# Mutating a nanobody against HicA

The target is the HicA protein from Rhizobiaceae.

Target sequence: MKPAVIREIKELAAEAGADSWELIREGKHLIIDFRFPDRTVRQVMAATPSGPRARRNEAAWLRRKAAA

Starting nanobody, numbered sequentially rather than by an antibody scheme: EVQLQASGGGLVQAGGSLRLSCAASGRTISTYVVAWFRQAPGKEREFVTAISWNGGSTSYTDSVKGRFTISRDNAKNTVYLEMNSLKPEDTAVYYCATVETNTEYDDWEPEDLEYWGQGTQVTVSS

Structure prediction before any mutation:
């Protein structure tokens, strides 16, 4: 996985409030487990993030999944 | 957990139509992408179509564009695949599958999906 993609995932995890993350599968999509205090949220993601607005939307989505 | 039930398959002549249903139970799928895959004898399971969690985005493999329409009815927790102008090459077992994500793409892989339904057979005779 390219360094720029790793940096984007780290930024996403921080914005969503995840404690850590793990790459489960790298293909046409990324499958990533984001670890929150009470649960792990698995997300299927684009291999190339589309920028800060997309990251904010994704973080909000992850927060909603973690709270559910 | 989510259980999916695919139904609506059958035998139909070329040029005919069928509507498949993918009914979900155990949990609402209103935050889930739903995709249809198909597998013909001796071939790998291939992507057919997908619909985003809110219905705002749909994708189709090239061979079915203009002939197939995916839709969702979240009140019934069900996704539909309307198949028109059917061809013998559409013959396959059709599976619905789902994953909870807001991601929208036009090319899904089987490994992207979390829950799978049992298949329903579609047979198109010439």
């Amino acid at each position: 996985m390219k360094p720029a993609v790793i940096r984007e995932i780290k930024e996403l995890a921080a914005e969503a409030g995840a404690d850590s993350w793990e790459l489960i599968r790298e293909g046409k999509h990324l499958i990533i487990d984001f670890r929150f205090p009470d649960r792990t949220v698995r997300q299927v993601m684009a291999a190339t993030p589309s920028g800060p607005r997309a990251r904010r939307n994704e973080a909000a989505w992850l927060r909603r999944k973690a709270a559910a | 957990e989510v259980q999916l039930q695919a139904s609506g398959g059958g035998l139909v002549q070329a040029g005919g139509s069928l509507r498949l249903s993918c009914a979900a139970s155990g949990r609402t799928i209103s935050t889930y992408v739903v995709a249809w895959f198909r597998q013909a004898p001796g071939k790998e399971r291939e992507f057919v179509t997908a619909i985003s969690w809110n219905g705002g985005s749909t994708s189709y493999t090239d061979s079915v564009k203009g002939r197939f329409t995916i839709s969702r009815d979240n009140a019934k927790n069900t996704v539909y695949l309307e198949m028109n102008s059917l061809k013998p090459e559409d013959t396959a077992v059709y599976y619905c599958a789902t994953v909870e994500t807001n991601t929208e793409y036009d090319d899904w892989e089987p490994e992207d999906l979390e829950y799978w339904g049992q298949g329903t057979q579609v047979t198109v005779s010439s």

All structures and binding effects here are computed, not measured.

## 1. Candidate E100D+Y105F+D107Q+W108N

Due to E100D+Y105F+D107Q+W108N, the predicted interaction is severely undermined relative to the starting design, our initial reference. In the binder's CDR3 loop, E100 contacts target K65, Y105 hydrogen-bonds to the backbone of target A46, D107 forms a salt bridge with target K28, and W108 grazes the surface. The candidate cannot be placed reliably on HicA, so the lost hydroxyl and negative charge are only possible causes.

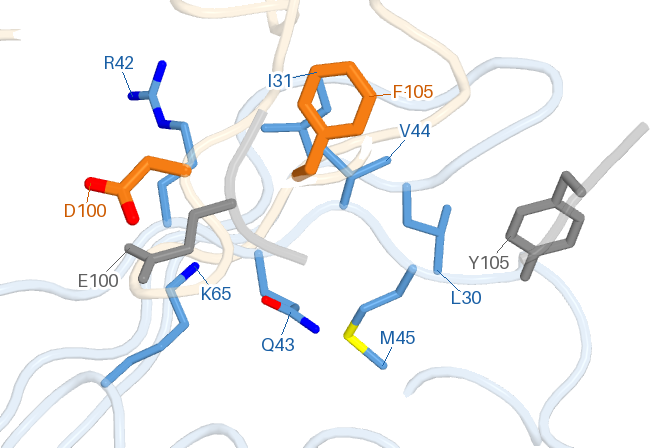
E100D+Y105F overlaid on the reference pose, with old side chains gray, new ones orange and target residues, including V44, M45 and K65, blue. The close-ups each come from a single predicted structure, whose polar contacts are dashed; a bond that most other predictions lack is treated as absent in the text.

## 2. Candidate E111R+D112N

For E111R+D112N, predicted binding moves sharply downward. Both original CDR3 acids form salt bridges with target R25, and D112 also hydrogen-bonds to target H29. No dependable binding geometry emerges, plausibly because one acid is neutralized and the other becomes a positive charge facing arginine.

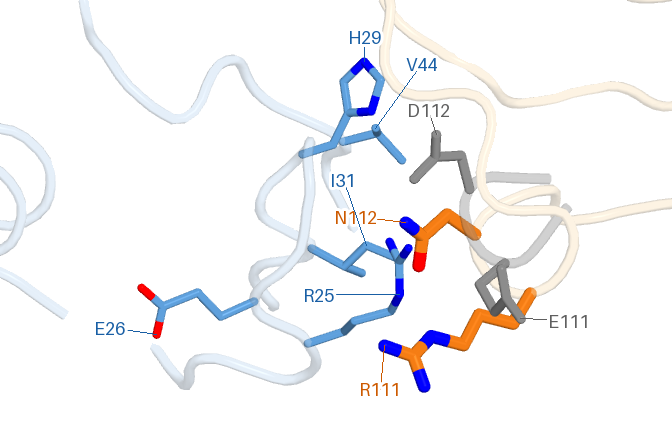
E111R+D112N overlaid on the reference pose, near target R25, H29 and V44.

## 3. Candidate N102D+Y105H+D107G+E109Y

N102D+Y105H+D107G+E109Y is flagged for a large predicted affinity loss. In the reference, binder N102 hydrogen-bonds to target Q43, Y105 rests against target H29, and D107 and E109 pair with target K28 and R25. The new contacts are uncertain, but removing two acids from this basic patch is a likely cost.

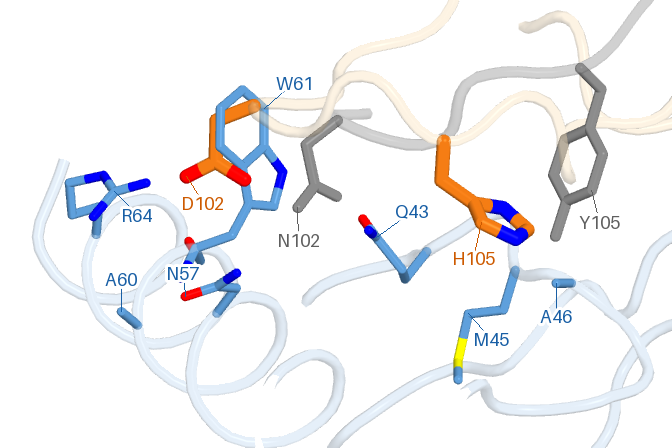
N102D+Y105H overlaid on the reference pose, near target Q43, M45, A46 and W61.

## 4. Candidate N102F+Y105S+D107N+D112G

With N102F+Y105S+D107N+D112G, the modelled interaction is weakened. These CDR3 mutations replace side chains that hydrogen-bond to target Q43, A46 and H29 and form salt bridges with target K28 and R25. With no trustworthy structure and four simultaneous changes, no single loss can be blamed.

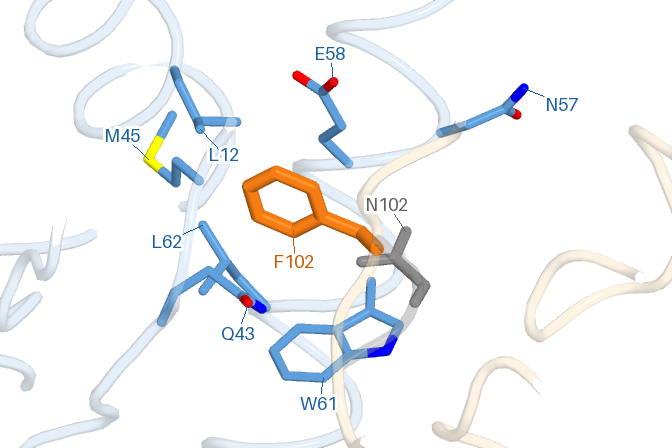
N102F among target Q43, M45, E58 and W61.

## 5. Candidate W53F+N102S

W53F+N102S sends predicted binding downward. Binder W53 in CDR2 and N102 in CDR3 both lie against W61 on a target helix, and N102 also bonds to target Q43. Smaller side chains might cover that tryptophan less well, although the candidate's placement is too uncertain to tell.

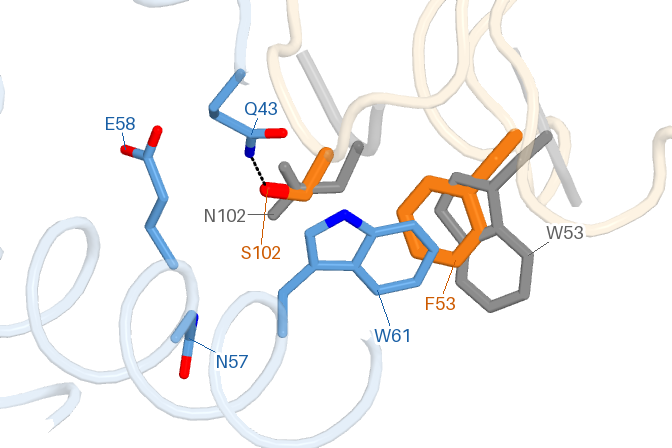
W53F+N102S beside target Q43, N57, E58 and W61.

## 6. Candidate T31Y+T101N+N102G+E104L

T31Y+T101N+N102G+E104L is flagged for a predicted affinity gain and becomes the reference. In CDR1, T31 touches only target W61, whereas the larger Y31 also reaches target R64. An aromatic ring suits the flat faces of both tryptophan and arginine.

Binder positions 101 and 102 trade hydrogen bonds to target Q43 and V44 for glancing contacts, and position 104 has no steady partner before or after. Binder Y105 and E109 gain bonds to the target backbone at V44 and K28, while T103 loses its bond to target V44 and D112 its salt bridge to target R25. The credit belongs to the four mutations together.

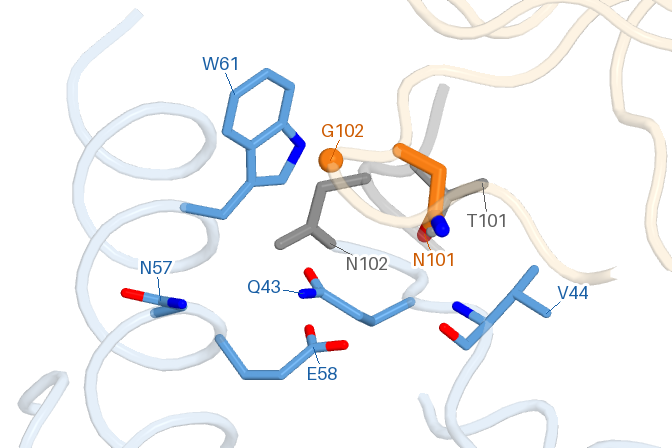
T101N+N102G near target Q43, V44 and W61.

## 7. Candidate E100Q+W108Y+E109L+D112Y

Due to E100Q+W108Y+E109L+D112Y, the computed interaction is greatly undermined. Besides the lightly engaged W108, three binder acids disappear: E100 beside target K65, E109 beside target R25 and K28, and D112 beside target H29 and V44. No convincing complex results, consistent with this surface favoring negative partners.

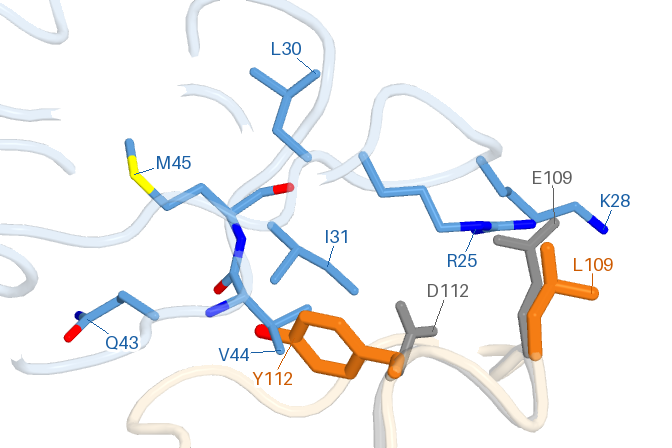
E109L+D112Y overlaid on the reference pose, near target R25, K28 and V44.

## 8. Candidate D106N

For D106N, the direction of predicted binding is downward. Neither aspartate nor asparagine at this CDR3 position touches the target consistently, so the contacts do not explain the result. An effect on loop shape or overall charge is possible.

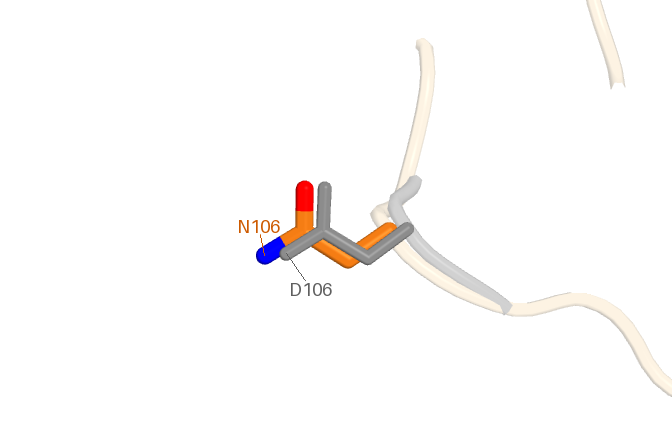
D106N, with no target residue close enough to draw.

## 9. Candidate Y31T+W53G+N101T+Y105F

Y31T+W53G+N101T+Y105F carries a predicted affinity loss. Binder T31 loses target R64 and only brushes W61, while G53 gives up its contact with that tryptophan. Binder T101 sits more firmly against target V44. F105 keeps the tyrosine's packing but, lacking a hydroxyl, loses the bonds to the target backbone at V44 and A46. Either the uncovered helix or the missing bonds could matter.

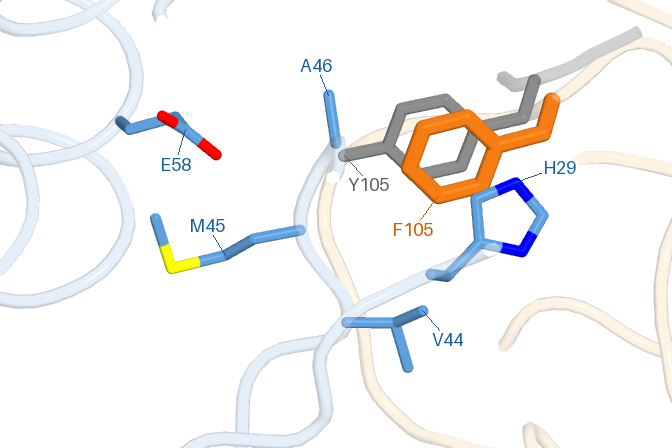
Y105F beside target H29, V44, M45 and A46.

## 10. Candidate Y105T

Due to Y105T, the predicted interaction is reinforced, and this candidate becomes the reference. Threonine gives up tyrosine's bonds to the target backbone and its contact with target V44. It stays against target H29, M45 and A46, adding a hydrogen bond to H29.

Elsewhere, binder E100 reaches target W61 and swaps its backbone bond to target K65 for a salt bridge. Binder N101 settles against target V44, and E109 loses its bond to target K28. Since this mutation stands alone, the gain is its own, perhaps because a compact side chain lets the loop seat better.

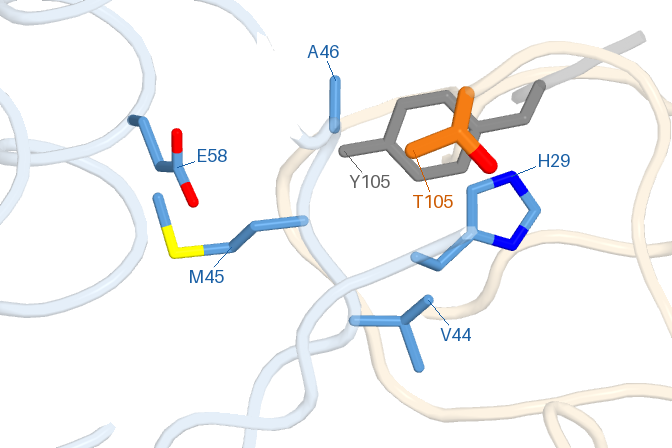
Y105T beside target H29, V44, M45 and A46.

## 11. Candidate Y31P+N101F+T103R+D106L

With Y31P+N101F+T103R+D106L, expected binding falls steeply. In the reference, binder Y31, N101 and D106 hydrogen-bond to target R64, V44 and H29 respectively, and T103 touches target E58. The candidate finds no reliable placement. Proline removes the ring facing the helix, and phenylalanine cannot reproduce asparagine's bond, either of which may contribute.

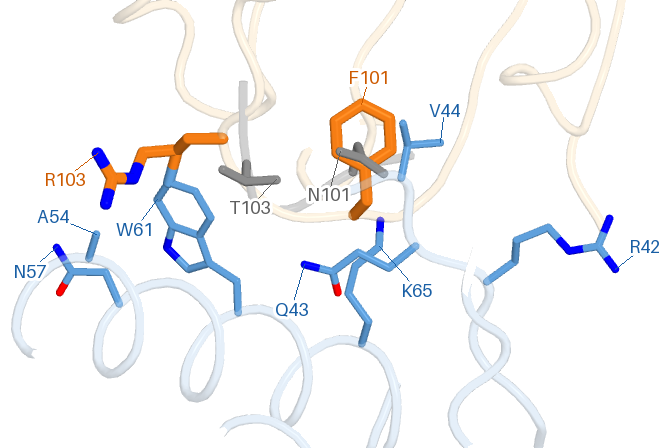
N101F+T103R near target Q43, V44, N57 and W61.

## 12. Candidate T105E+E109D

T105E+E109D is flagged for a large computed affinity loss. Binder E105 retains only target A46, losing H29 and M45. The shorter D109 forms its salt bridge with target K28 instead of R25. A charge at 105 may suit the partly nonpolar patch poorly, but the switched salt bridge could also matter.

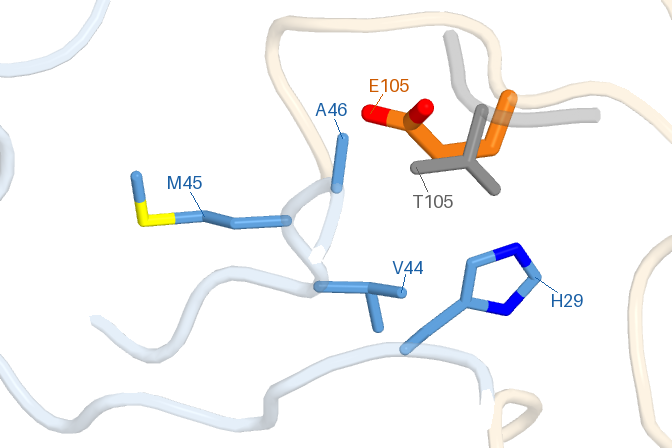
T105E beside target H29, V44, M45 and A46.

## 13. Candidate T105I+E111D

With T105I+E111D, the modelled interaction is strengthened, and both mutations pass into the reference. Isoleucine loses threonine's hydrogen bond but keeps contact with target H29, M45 and A46. Both residues branch at the beta carbon, suggesting that shape matters more than that bond. Binder D111 bonds through its backbone to target R25, which E111 simply leaned against, and D107 gains a backbone bond to target K28. The two mutations' contributions cannot be separated.

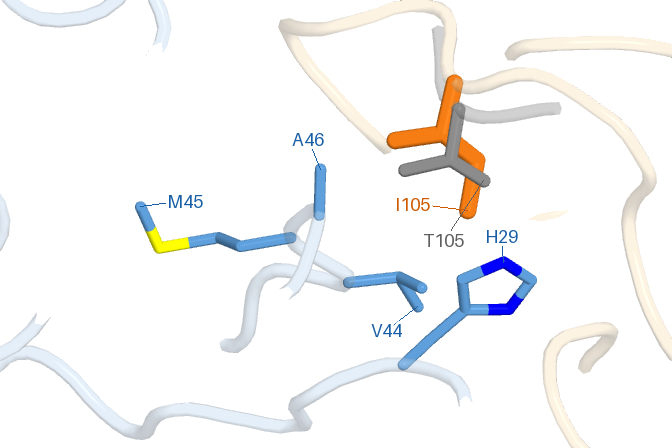
T105I beside target H29, V44, M45 and A46.

## 14. Candidate I105H+D111I

I105H+D111I drives predicted binding far downward. A polar ring replaces the aliphatic side chain against target H29, M45 and A46, and a hydrocarbon replaces the acid beside target R25. Both look like poorer chemical matches, though the new complex is too uncertain to confirm this.

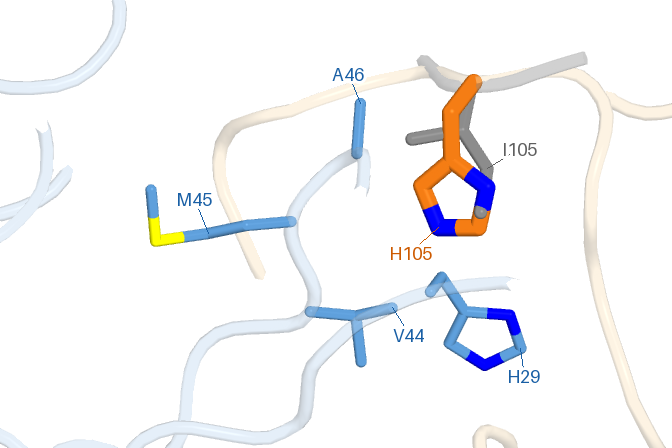
I105H beside target H29, V44, M45 and A46.

## 15. Candidate Y31A+G102Y+I105F+E109L

Y31A+G102Y+I105F+E109L is flagged for a predicted affinity loss. Binder A31 keeps target K65 but loses W61 and R64. Binder Y102 adds contacts with target N57, E58 and W61, F105 adds target V44, and L109 still touches target K28.

Meanwhile, binder D106 and D107 lose their backbone bonds to target H29 and K28, and E100 trades packing against target K65 for a backbone bond to target Q43. The new rings may gain local contact at the expense of the loop's overall fit.

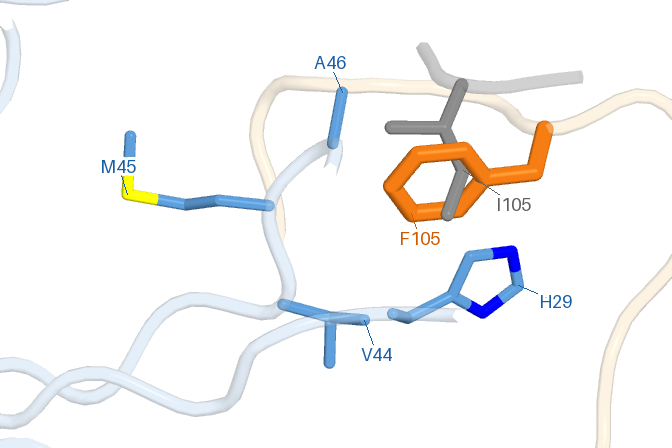
I105F beside target H29, V44, M45 and A46.

## 16. Candidate G102S

Due to G102S, the predicted interaction is severely undermined. Serine keeps glycine's backbone bond to target Q43, adds a side-chain bond to it, and touches target E58 and W61. These extra contacts do not explain the loss. In this version of CDR3, glycine may permit a backbone shape or close approach that a side chain strains.

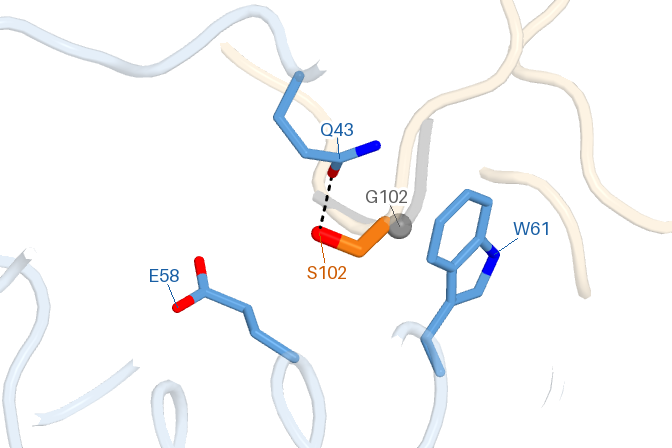
G102S beside target Q43, E58 and W61.

## 17. Candidate N101K+T103L

For N101K+T103L, computed binding heads sharply downward. In the reference, binder N101 bonds to the backbone of target V44, and T103 rests against target E58. No credible arrangement emerges. Lysine may be too long for the first site, and leucine may be an awkward neighbor for the acid.

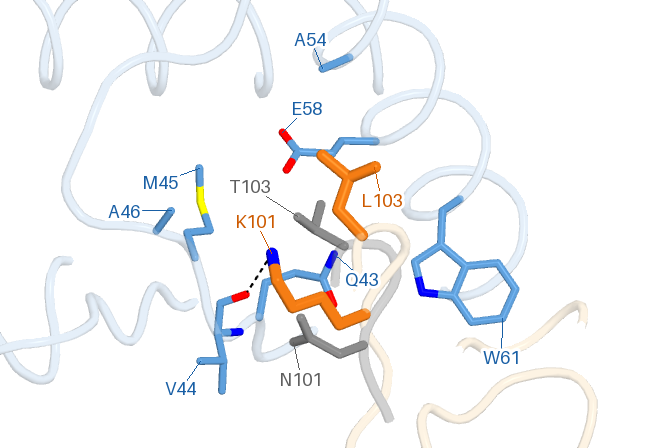
N101K+T103L near target Q43, V44, E58 and W61.

## The final design

Candidate 13 is the best overall, with predicted binding far better than the starting design's. It carries T31Y+T101N+N102G+E104L+Y105I+E111D.

Final sequence: EVQLQASGGGLVQAGGSLRLSCAASGRTISYYVVAWFRQAPGKEREFVTAISWNGGSTSYTDSVKGRFTISRDNAKNTVYLEMNSLKPEDTAVYYCATVENGTLIDDWEPDDLEYWGQGTQVTVSS

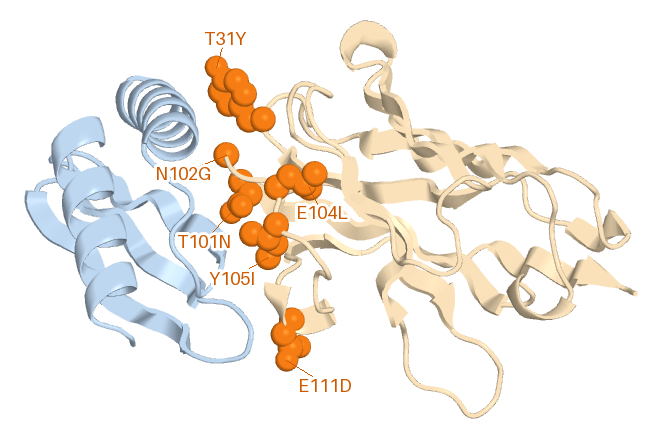
The final complex, with the target pale blue, the binder pale orange and side chains that differ from the start as orange spheres.

## What HicA wants from a binder

The predictions favor aromatic binder residues, Y31 and W53, against target W61 and R64, with E100 pairing with target K65. Along the target strand at Q43 and V44, they favor a small hydrogen-bonding residue at binder position 101 and glycine at 102. At binder position 105, they favor beta-branched threonine or isoleucine against target H29, M45 and A46.

They also favor an acidic CDR3 stretch (D106, D107, E109, D111 and D112) facing target R25, K28 and H29. The clearest changes to avoid are G102S and D106N, each predicted to weaken binding on its own. Combined mutations argue more tentatively against stripping other acids, shrinking the aromatics at 31 and 53, or placing a charge or a ring at 105.